# Replacements in a nanobody against an ABM domain-containing protein

The target was an ABM domain-containing protein.

Target sequence: MTIAGVSPGSGSQARSEQSNGGLPMKHYAMSTRTISDAINTSGLLVVAQWEAKEGEADKVAAILDSFLPEAQKDPGTKLFLIGRGKDNPAQFLFYELFQDEAAFKAHAESAYFKTYIAEQALPLLAKRERTQYTLL

Starting nanobody, numbered sequentially along the chain: QVQLQESGGGLVQAGGSLRLSCAASGITLIGSVLAWYRQTPGKQRERIAIIYLSGRIEYVDSVKGRFTISRDDAKNTMYLQMNSLIPEDTAVYYCNLTYDTGDTLKDFWGRGTQVTVSS

Predicted starting complex, target first:
Amino acid sequence: MTIAGVSPGSGSQARSEQSNGGLPMKHYAMSTRTISDAINTSGLLVVAQWEAKEGEADKVAAILDSFLPEAQKDPGTKLFLIGRGKDNPAQFLFYELFQDEAAFKAHAESAYFKTYIAEQALPLLAKRERTQYTLL
Amino acid sequence: QVQLQESGGGLVQAGGSLRLSCAASGITLIGSVLAWYRQTPGKQRERIAIIYLSGRIEYVDSVKGRFTISRDDAKNTMYLQMNSLIPEDTAVYYCNLTYDTGDTLKDFWGRGTQVTVSS
Repeated sequence: MTIAGVSPGSGSQARSEQSNGGLPMKHYAMSTRTISDAINTSGLLVVAQWEAKEGEADKVAAILDSFLPEAQKDPGTKLFLIGRGKDNPAQFLFYELFQDEAAFKAHAESAYFKTYIAEQALPLLAKRERTQYTLL
Repeated sequence: QVQLQESGGGLVQAGGSLRLSCAASGITLIGSVLAWYRQTPGKQRERIAIIYLSGRIEYVDSVKGRFTISRDDAKNTMYLQMNSLIPEDTAVYYCNLTYDTGDTLKDFWGRGTQVTVSS
């Protein structure tokens, strides 16, 4: 969980993950903290858009299933979401909020990033764009 | 302006050998992921050999021990040495170069070269 702080009004919050029927429960980057806490602090927003090579989209999704928990538990990550294109399942969107630029650098240089992203996923991609934004 | 040109395909008897070449222009092999794919009619392309950015090499099980991927950076050319060929190796072979700047990734393909292995 990348978000520092606790739910408004208490130091404890609903810590159980909420499952949508029929889907495996995924741990969101906010299991111990609220979106409010993430937004109210400065940070670096990183948005990436991927497109998998023809026939590789399910492999990319499987790699990202392994990658996501590692990124979410990184202490410098405030929020880490990955979406798969609803109309084009070869497309993936990353919406990543880091504490600061140093936290993003630590994430990008991590063992889990090298293993899952640099080595396994990137060779399966036809396209990737990654852009950084200062959080307002 | 980026071009990848395969050569070295053709007809070969089972048990024989071929060496495929892929010459790159407009882009350097240095800093790229290099791979060979193959495709039989009606099937998706299959990656059969890869050189990762780290230099680590990986093959699919069906070609391990028979095929060798390599590169010559001075000639800006990658290769696939194919030994002990069997009829099941008959396919169009494509070279692939994936270039990544850290923020932008681009993917380049050759036009393909036919390899036909006869019994």

All structures and binding effects here were computed, and none was measured in an experiment.

## Y52G and T104I

The first mutant paired Y52G in CDR2 with T104I in CDR3 and was computed to be unfavorable. In the starting design, binder Y52 lay against target E119 and P123, while binder T104 touched and hydrogen-bonded to target E129. Glycine removed the ring and isoleucine the hydroxyl, and the mutant could not be placed reliably. Either loss may have mattered. The starting design remained the parent, the best design so far.

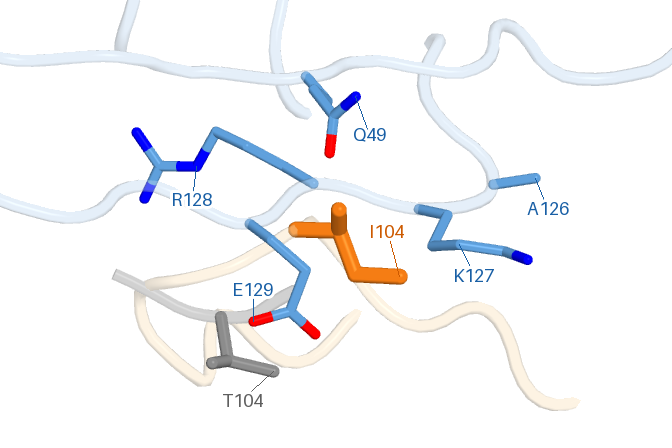
T104I overlaid on the parent's pose near target K127, R128 and E129, with the old side chain gray, the new one orange and target residues blue. In every panel, a dashed line is a polar contact in that particular model; a bond that most other predictions lack is treated as absent in the text.

## T98I

With T98I in CDR3, the modelled interface improved. The threonine had hydrogen-bonded to target K53, whereas isoleucine rested against L122 and P123 in a target helix. A branched hydrocarbon probably suited this nonpolar patch enough to outweigh losing both that bond and a contact between binder L105 and target A126. This mutant became the parent.

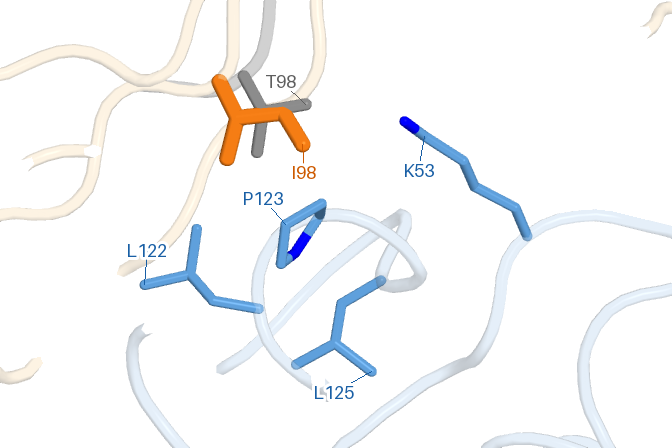
T98I beside target K53, L122 and P123.

## I98E

Glutamate at the same position, I98E, made the nanobody far less likely to bind, by the model. No dependable bound arrangement emerged. Although target K53 was nearby, putting a carboxylate where isoleucine had covered target L122 and P123 probably carried a high cost in shedding water. I98 stayed.

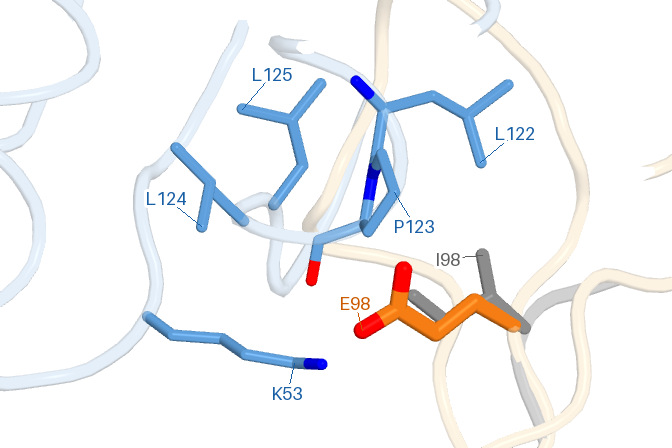
I98E overlaid on the parent's pose near target K53, L122 and P123.

## D107S

The CDR3 replacement D107S was computed to be favorable. Aspartate had formed a salt bridge with target K53 and touched target A126. Serine gave up the bridge, stayed against A126 and added a hydrogen bond between their backbones, while binder V33 lost contact with target L122. The smaller side chain may have let the main chain settle against the target strand. S107 was carried forward.

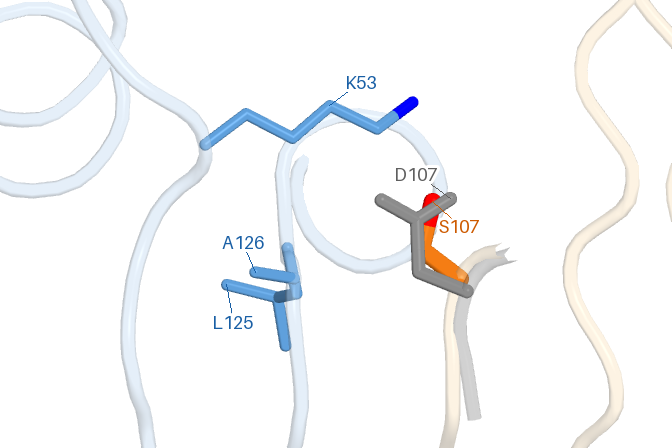
D107S with target K53, L125 and A126.

## D100F

The modelled interface deteriorated sharply with D100F in CDR3. The parent's aspartate formed a salt bridge with R128 on the target strand. Phenylalanine offered bulk without a complementary charge, which may explain why the model found no convincing way to dock the mutant. The parent was kept.

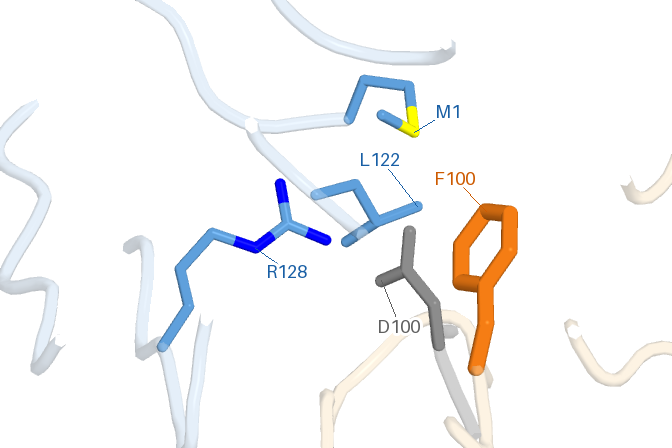
D100F overlaid on the parent's pose near target L122 and R128.

## D100L and D103L

Two leucines in CDR3, D100L and D103L, were computed to be strongly unfavorable. Binder D100 and D103 had made salt bridges with target R128 and R130 respectively, and D103 also shared a backbone hydrogen bond with R130. The mutant had no trustworthy placement. Removing both acids opposite these arginines was a plausible cause, though their separate effects were unresolved. Neither leucine was kept.

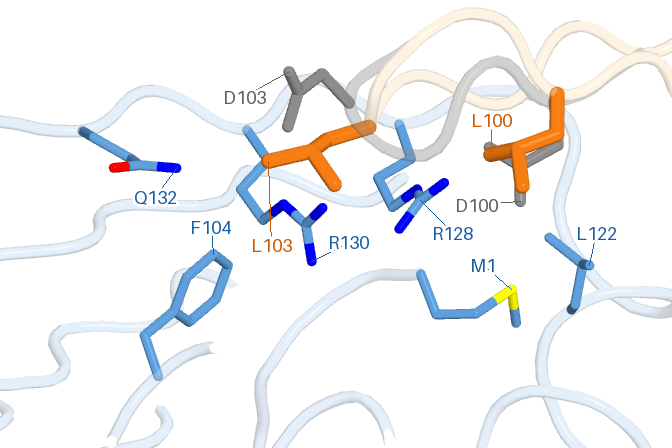
D100L and D103L overlaid on the parent's pose near target L122, R128 and R130.

## D100E

With D100E, the modelled interaction got weaker. Glutamate preserved the salt bridge to target R128 and added close contact with target L122 and R128, while binder D103 gained contact with target R130. These contacts did not explain the decline, although the longer side chain may have been harder to accommodate. The parent retained D100.

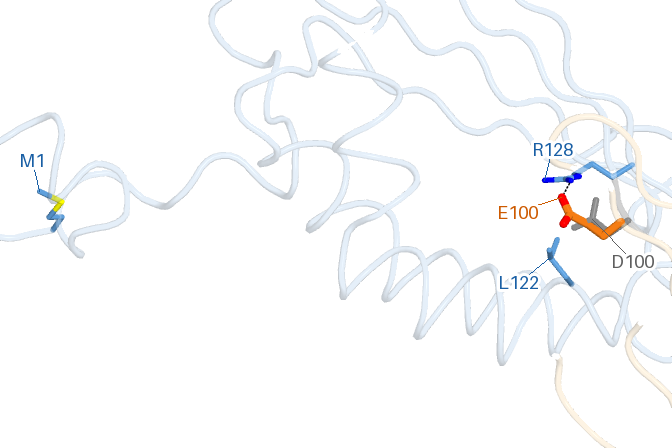
D100E beside target L122 and R128.

## V33I and D103N

Combining V33I in CDR1 with D103N in CDR3 made binding more likely, by the model. Valine had lacked a steady partner, but the longer isoleucine reached target P123. Asparagine kept the backbone bond to target R130 and exchanged the salt bridge for a hydrogen bond and close contact. Either replacement could have supplied the gain, and both entered the parent.

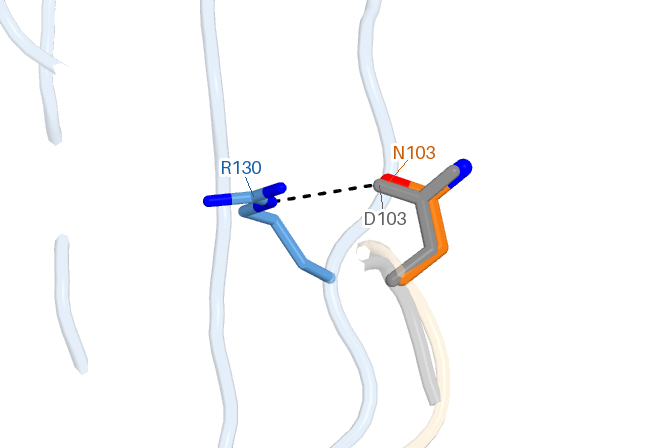
D103N next to target R130.

## G102K and L105R

The CDR3 pair G102K and L105R left the modelled interaction much weaker. The backbone of binder G102 had hydrogen-bonded to target R128 and R130. Binder L105 had nestled among target L122, L125, K127 and R128, pairing its backbone with that of R128. The mutant could not be docked with confidence, perhaps because it brought long, positive side chains to an already basic strand. It was dropped.

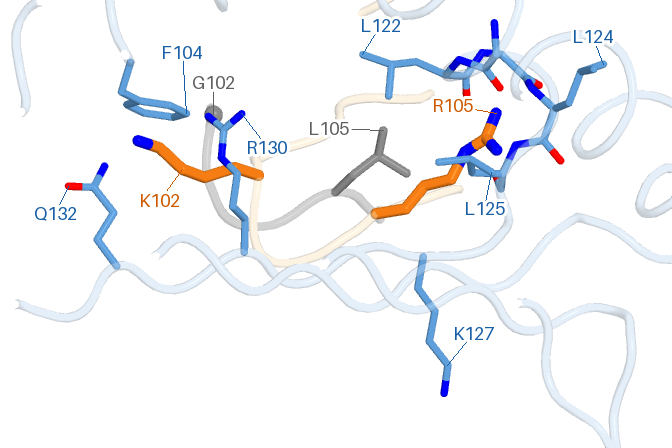
G102K and L105R overlaid on the parent's pose near target L122, L125, K127 and R130.

## Y52R

In CDR2, Y52R was computed to be highly unfavorable. The tyrosine leaned on target E119 in this parent, and arginine could in principle have paired with that acid. Yet no reliable complex was predicted, suggesting that the aromatic surface served better here than an opposite charge. Y52 was retained.

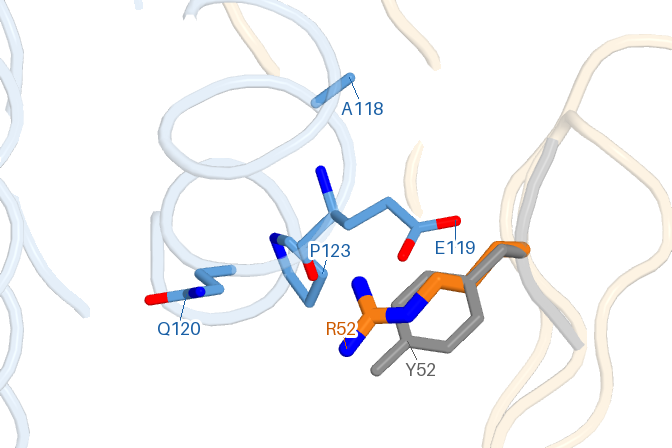
Y52R overlaid on the parent's pose near target E119 and P123.

## L29V and K106R

The modelled interaction got stronger with L29V in CDR1 and K106R in CDR3. Binder position 29 had no lasting target contact before or after. K106 had only grazed target A126, whereas arginine formed a salt bridge with target E129. Elsewhere, binder S54 gained a hydrogen bond to target E119, and binder L105 lost touch with target L125. The new bridge was a plausible explanation, but K106R was never tested alone. Both replacements were carried forward.

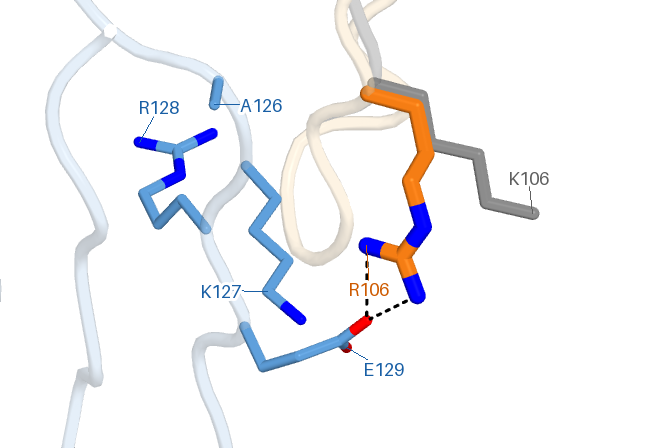
K106R with target A126, K127 and E129.

## G102E and N103W

Together, G102E and N103W in CDR3 made the modelled interface deteriorate greatly. Glutamate kept the backbone bond to target R130 but lost the one to target R128, which bonded to the backbone of binder T101 instead. Tryptophan kept its backbone pairing with R130 and spread across target R130, T131 and Q132, but lost asparagine's additional hydrogen bond. Binder L105 also regained target L125. The contacts did not readily explain so large a decline, though the loop may have needed glycine's flexibility. The parent stood.

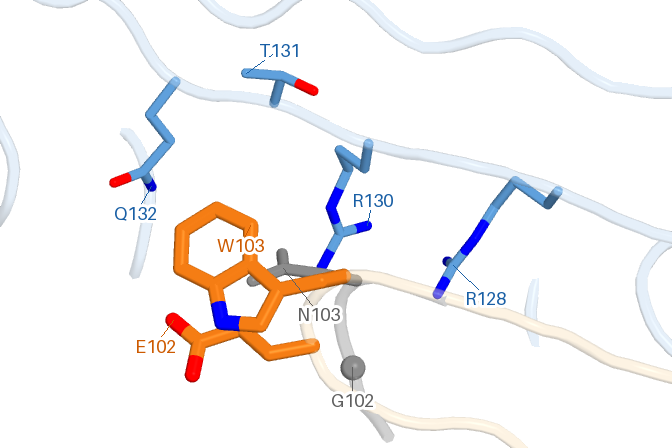
G102E and N103W alongside target R128, R130, T131 and Q132.

## L105I

The CDR3 mutant L105I was much less likely to bind, by the model. Isoleucine kept the backbone bond to target R128 and still touched target L122 and R128, but no longer reached target K127. The bond from binder S54 to target E119 also disappeared. Because these side chains are isomers, the result suggested that shape mattered here beyond hydrophobicity. L105 stayed.

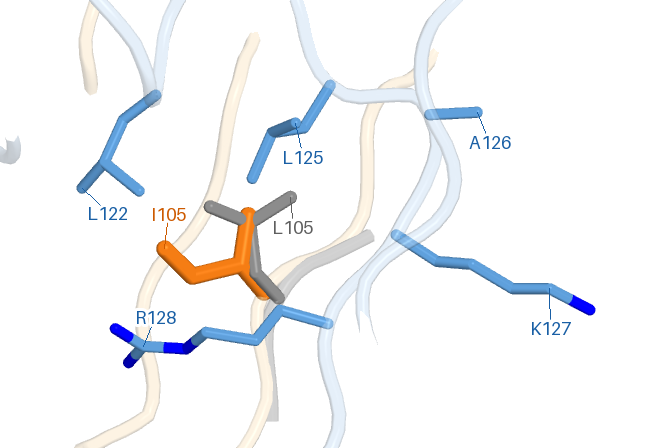
L105I among target L122, L125, K127 and R128.

## I98F

An aromatic replacement in CDR3, I98F, was computed to be very unfavorable. Isoleucine touched target P123 in the parent, and with phenylalanine the model reached no credible binding arrangement. The ring was probably too large for a space that had accepted a compact hydrocarbon. The parent was unchanged.

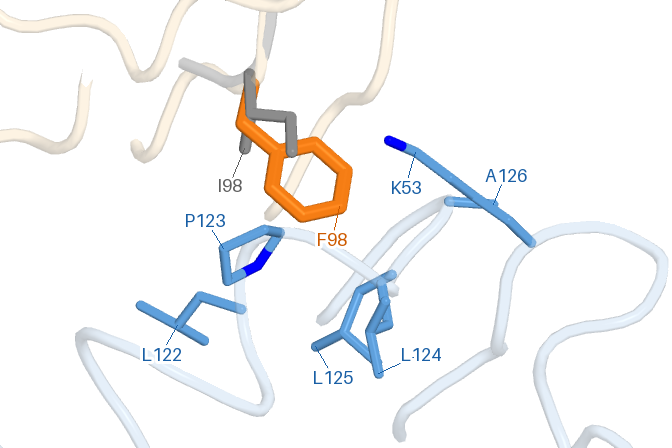
I98F overlaid on the parent's pose near target K53, L122 and P123.

## I98V and T101N

The modelled interface improved with I98V and T101N, both in CDR3. Where isoleucine had rested on target P123, valine only brushed target K53, L122 and P123. Binder position 101 had no steady partner in either form. Binder L105 regained target L125, while binder S54 lost its bond to target E119. A smaller residue at 98 may have eased the loop's fit, but the contacts gave no clear reason for the gain. Both replacements joined the parent.

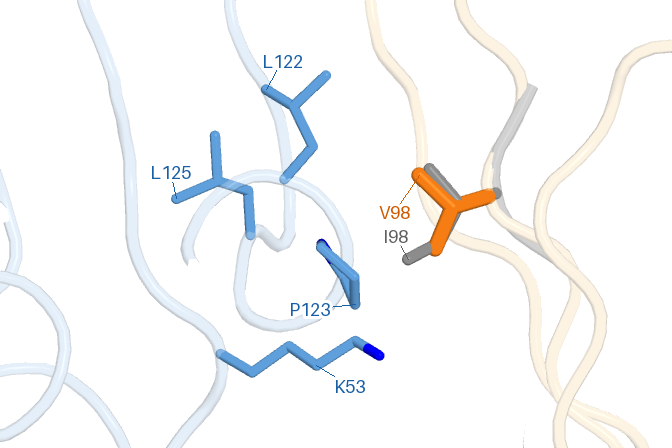
I98V beside target K53, L122, P123 and L125.

## S107W

With S107W in CDR3, the modelled interaction became far weaker. Serine had sat against target A126, their backbones hydrogen-bonded, and the tryptophan mutant could not be positioned reliably. The large indole probably obstructed that close approach, consistent with the earlier benefit of shrinking this side chain. S107 was kept.

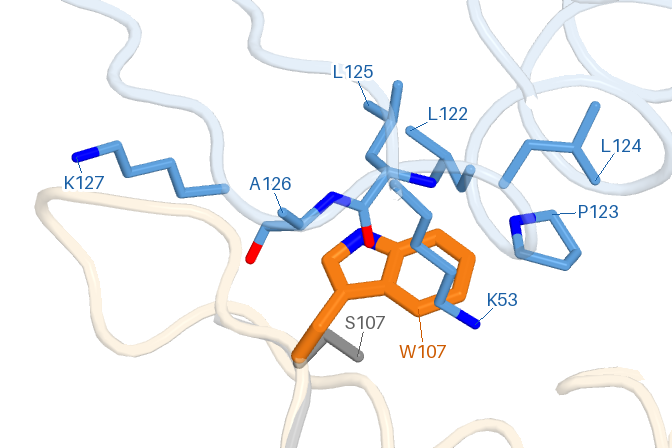
S107W overlaid on the parent's pose near target K53, L125 and A126.

## N103Y and L105S

The CDR3 combination of N103Y and L105S was computed to be markedly unfavorable. The positions kept their backbone bonds to target R130 and R128 respectively, but tyrosine added nothing, and serine lost leucine's contacts with target L122, L125 and K127. Binder G102 lost its bond to R128, while binder D100 gained contact with L122. Losing leucine's nonpolar surface was the likelier cause, although it was not isolated. The mutant was set aside.

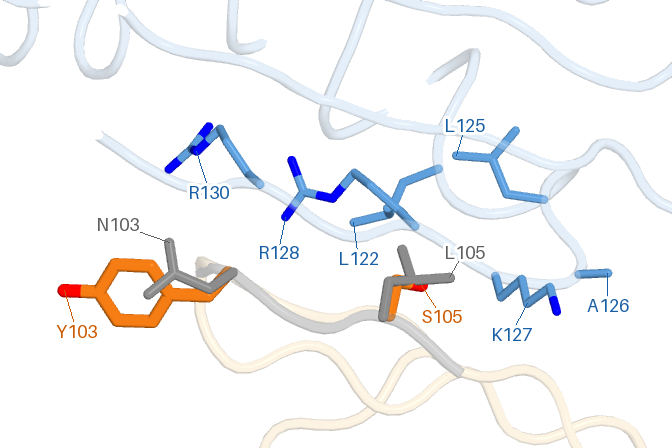
N103Y and L105S with target L122, L125, K127, R128 and R130.

## Y52N and N103W

Pairing Y52N in CDR2 with N103W in CDR3 made binding far less likely, by the model. Binder Y52 had covered target E119 and P123, and binder N103 had paired backbones with target R130. No convincing complex was found. The lost ring, the added bulk or both could have been responsible, and neither replacement was kept.

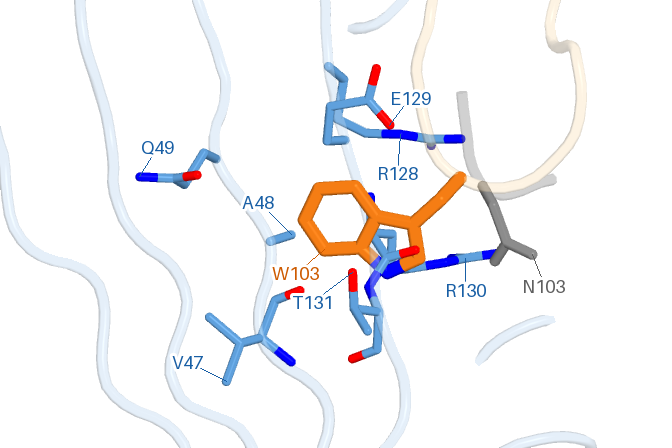
N103W overlaid on the parent's pose near target R128, E129, R130 and T131.

## The resulting design

The best design carried L29V, V33I, T98V, T101N, D103N, K106R and D107S, and was computed to be far more favorable than the start.

Final sequence: QVQLQESGGGLVQAGGSLRLSCAASGITVIGSILAWYRQTPGKQRERIAIIYLSGRIEYVDSVKGRFTISRDDAKNTMYLQMNSLIPEDTAVYYCNLVYDNGNTLRSFWGRGTQVTVSS

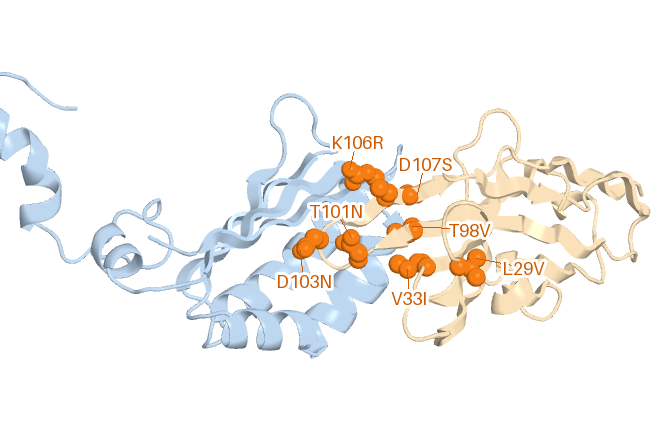
The whole final complex, with the target pale blue, the binder pale orange and side chains that differ from the start as orange spheres.

## What this target wants from a binder

The predictions favored a CDR3 lying along the target strand from A126 to R130, held by backbone hydrogen bonds from binder G102, N103, L105 and S107. They favored a short acid at binder position 100 facing target R128, leucine at 105 against target L122 and L125, and a small residue at 107. Binder T104 and R106 offered a hydroxyl and a positive charge to target E129, while neutral asparagine sufficed at 103.

Around target L122 and P123, the preferred binder side chains were aliphatic: I33, I50 and a compact valine or isoleucine at 98. The ring of binder Y52 covered target E119 and P123, with binder R56 supplying the salt bridge to E119. Binder Y37, N96 and W109 held target K53.

The predictions argued against an acid or a large ring at binder position 98, bulk at 107, and even conservative changes to D100 or L105. Every mutant that replaced Y52 or G102, or put a large hydrophobic residue at 103, also fared worse, though most of that evidence came from paired replacements.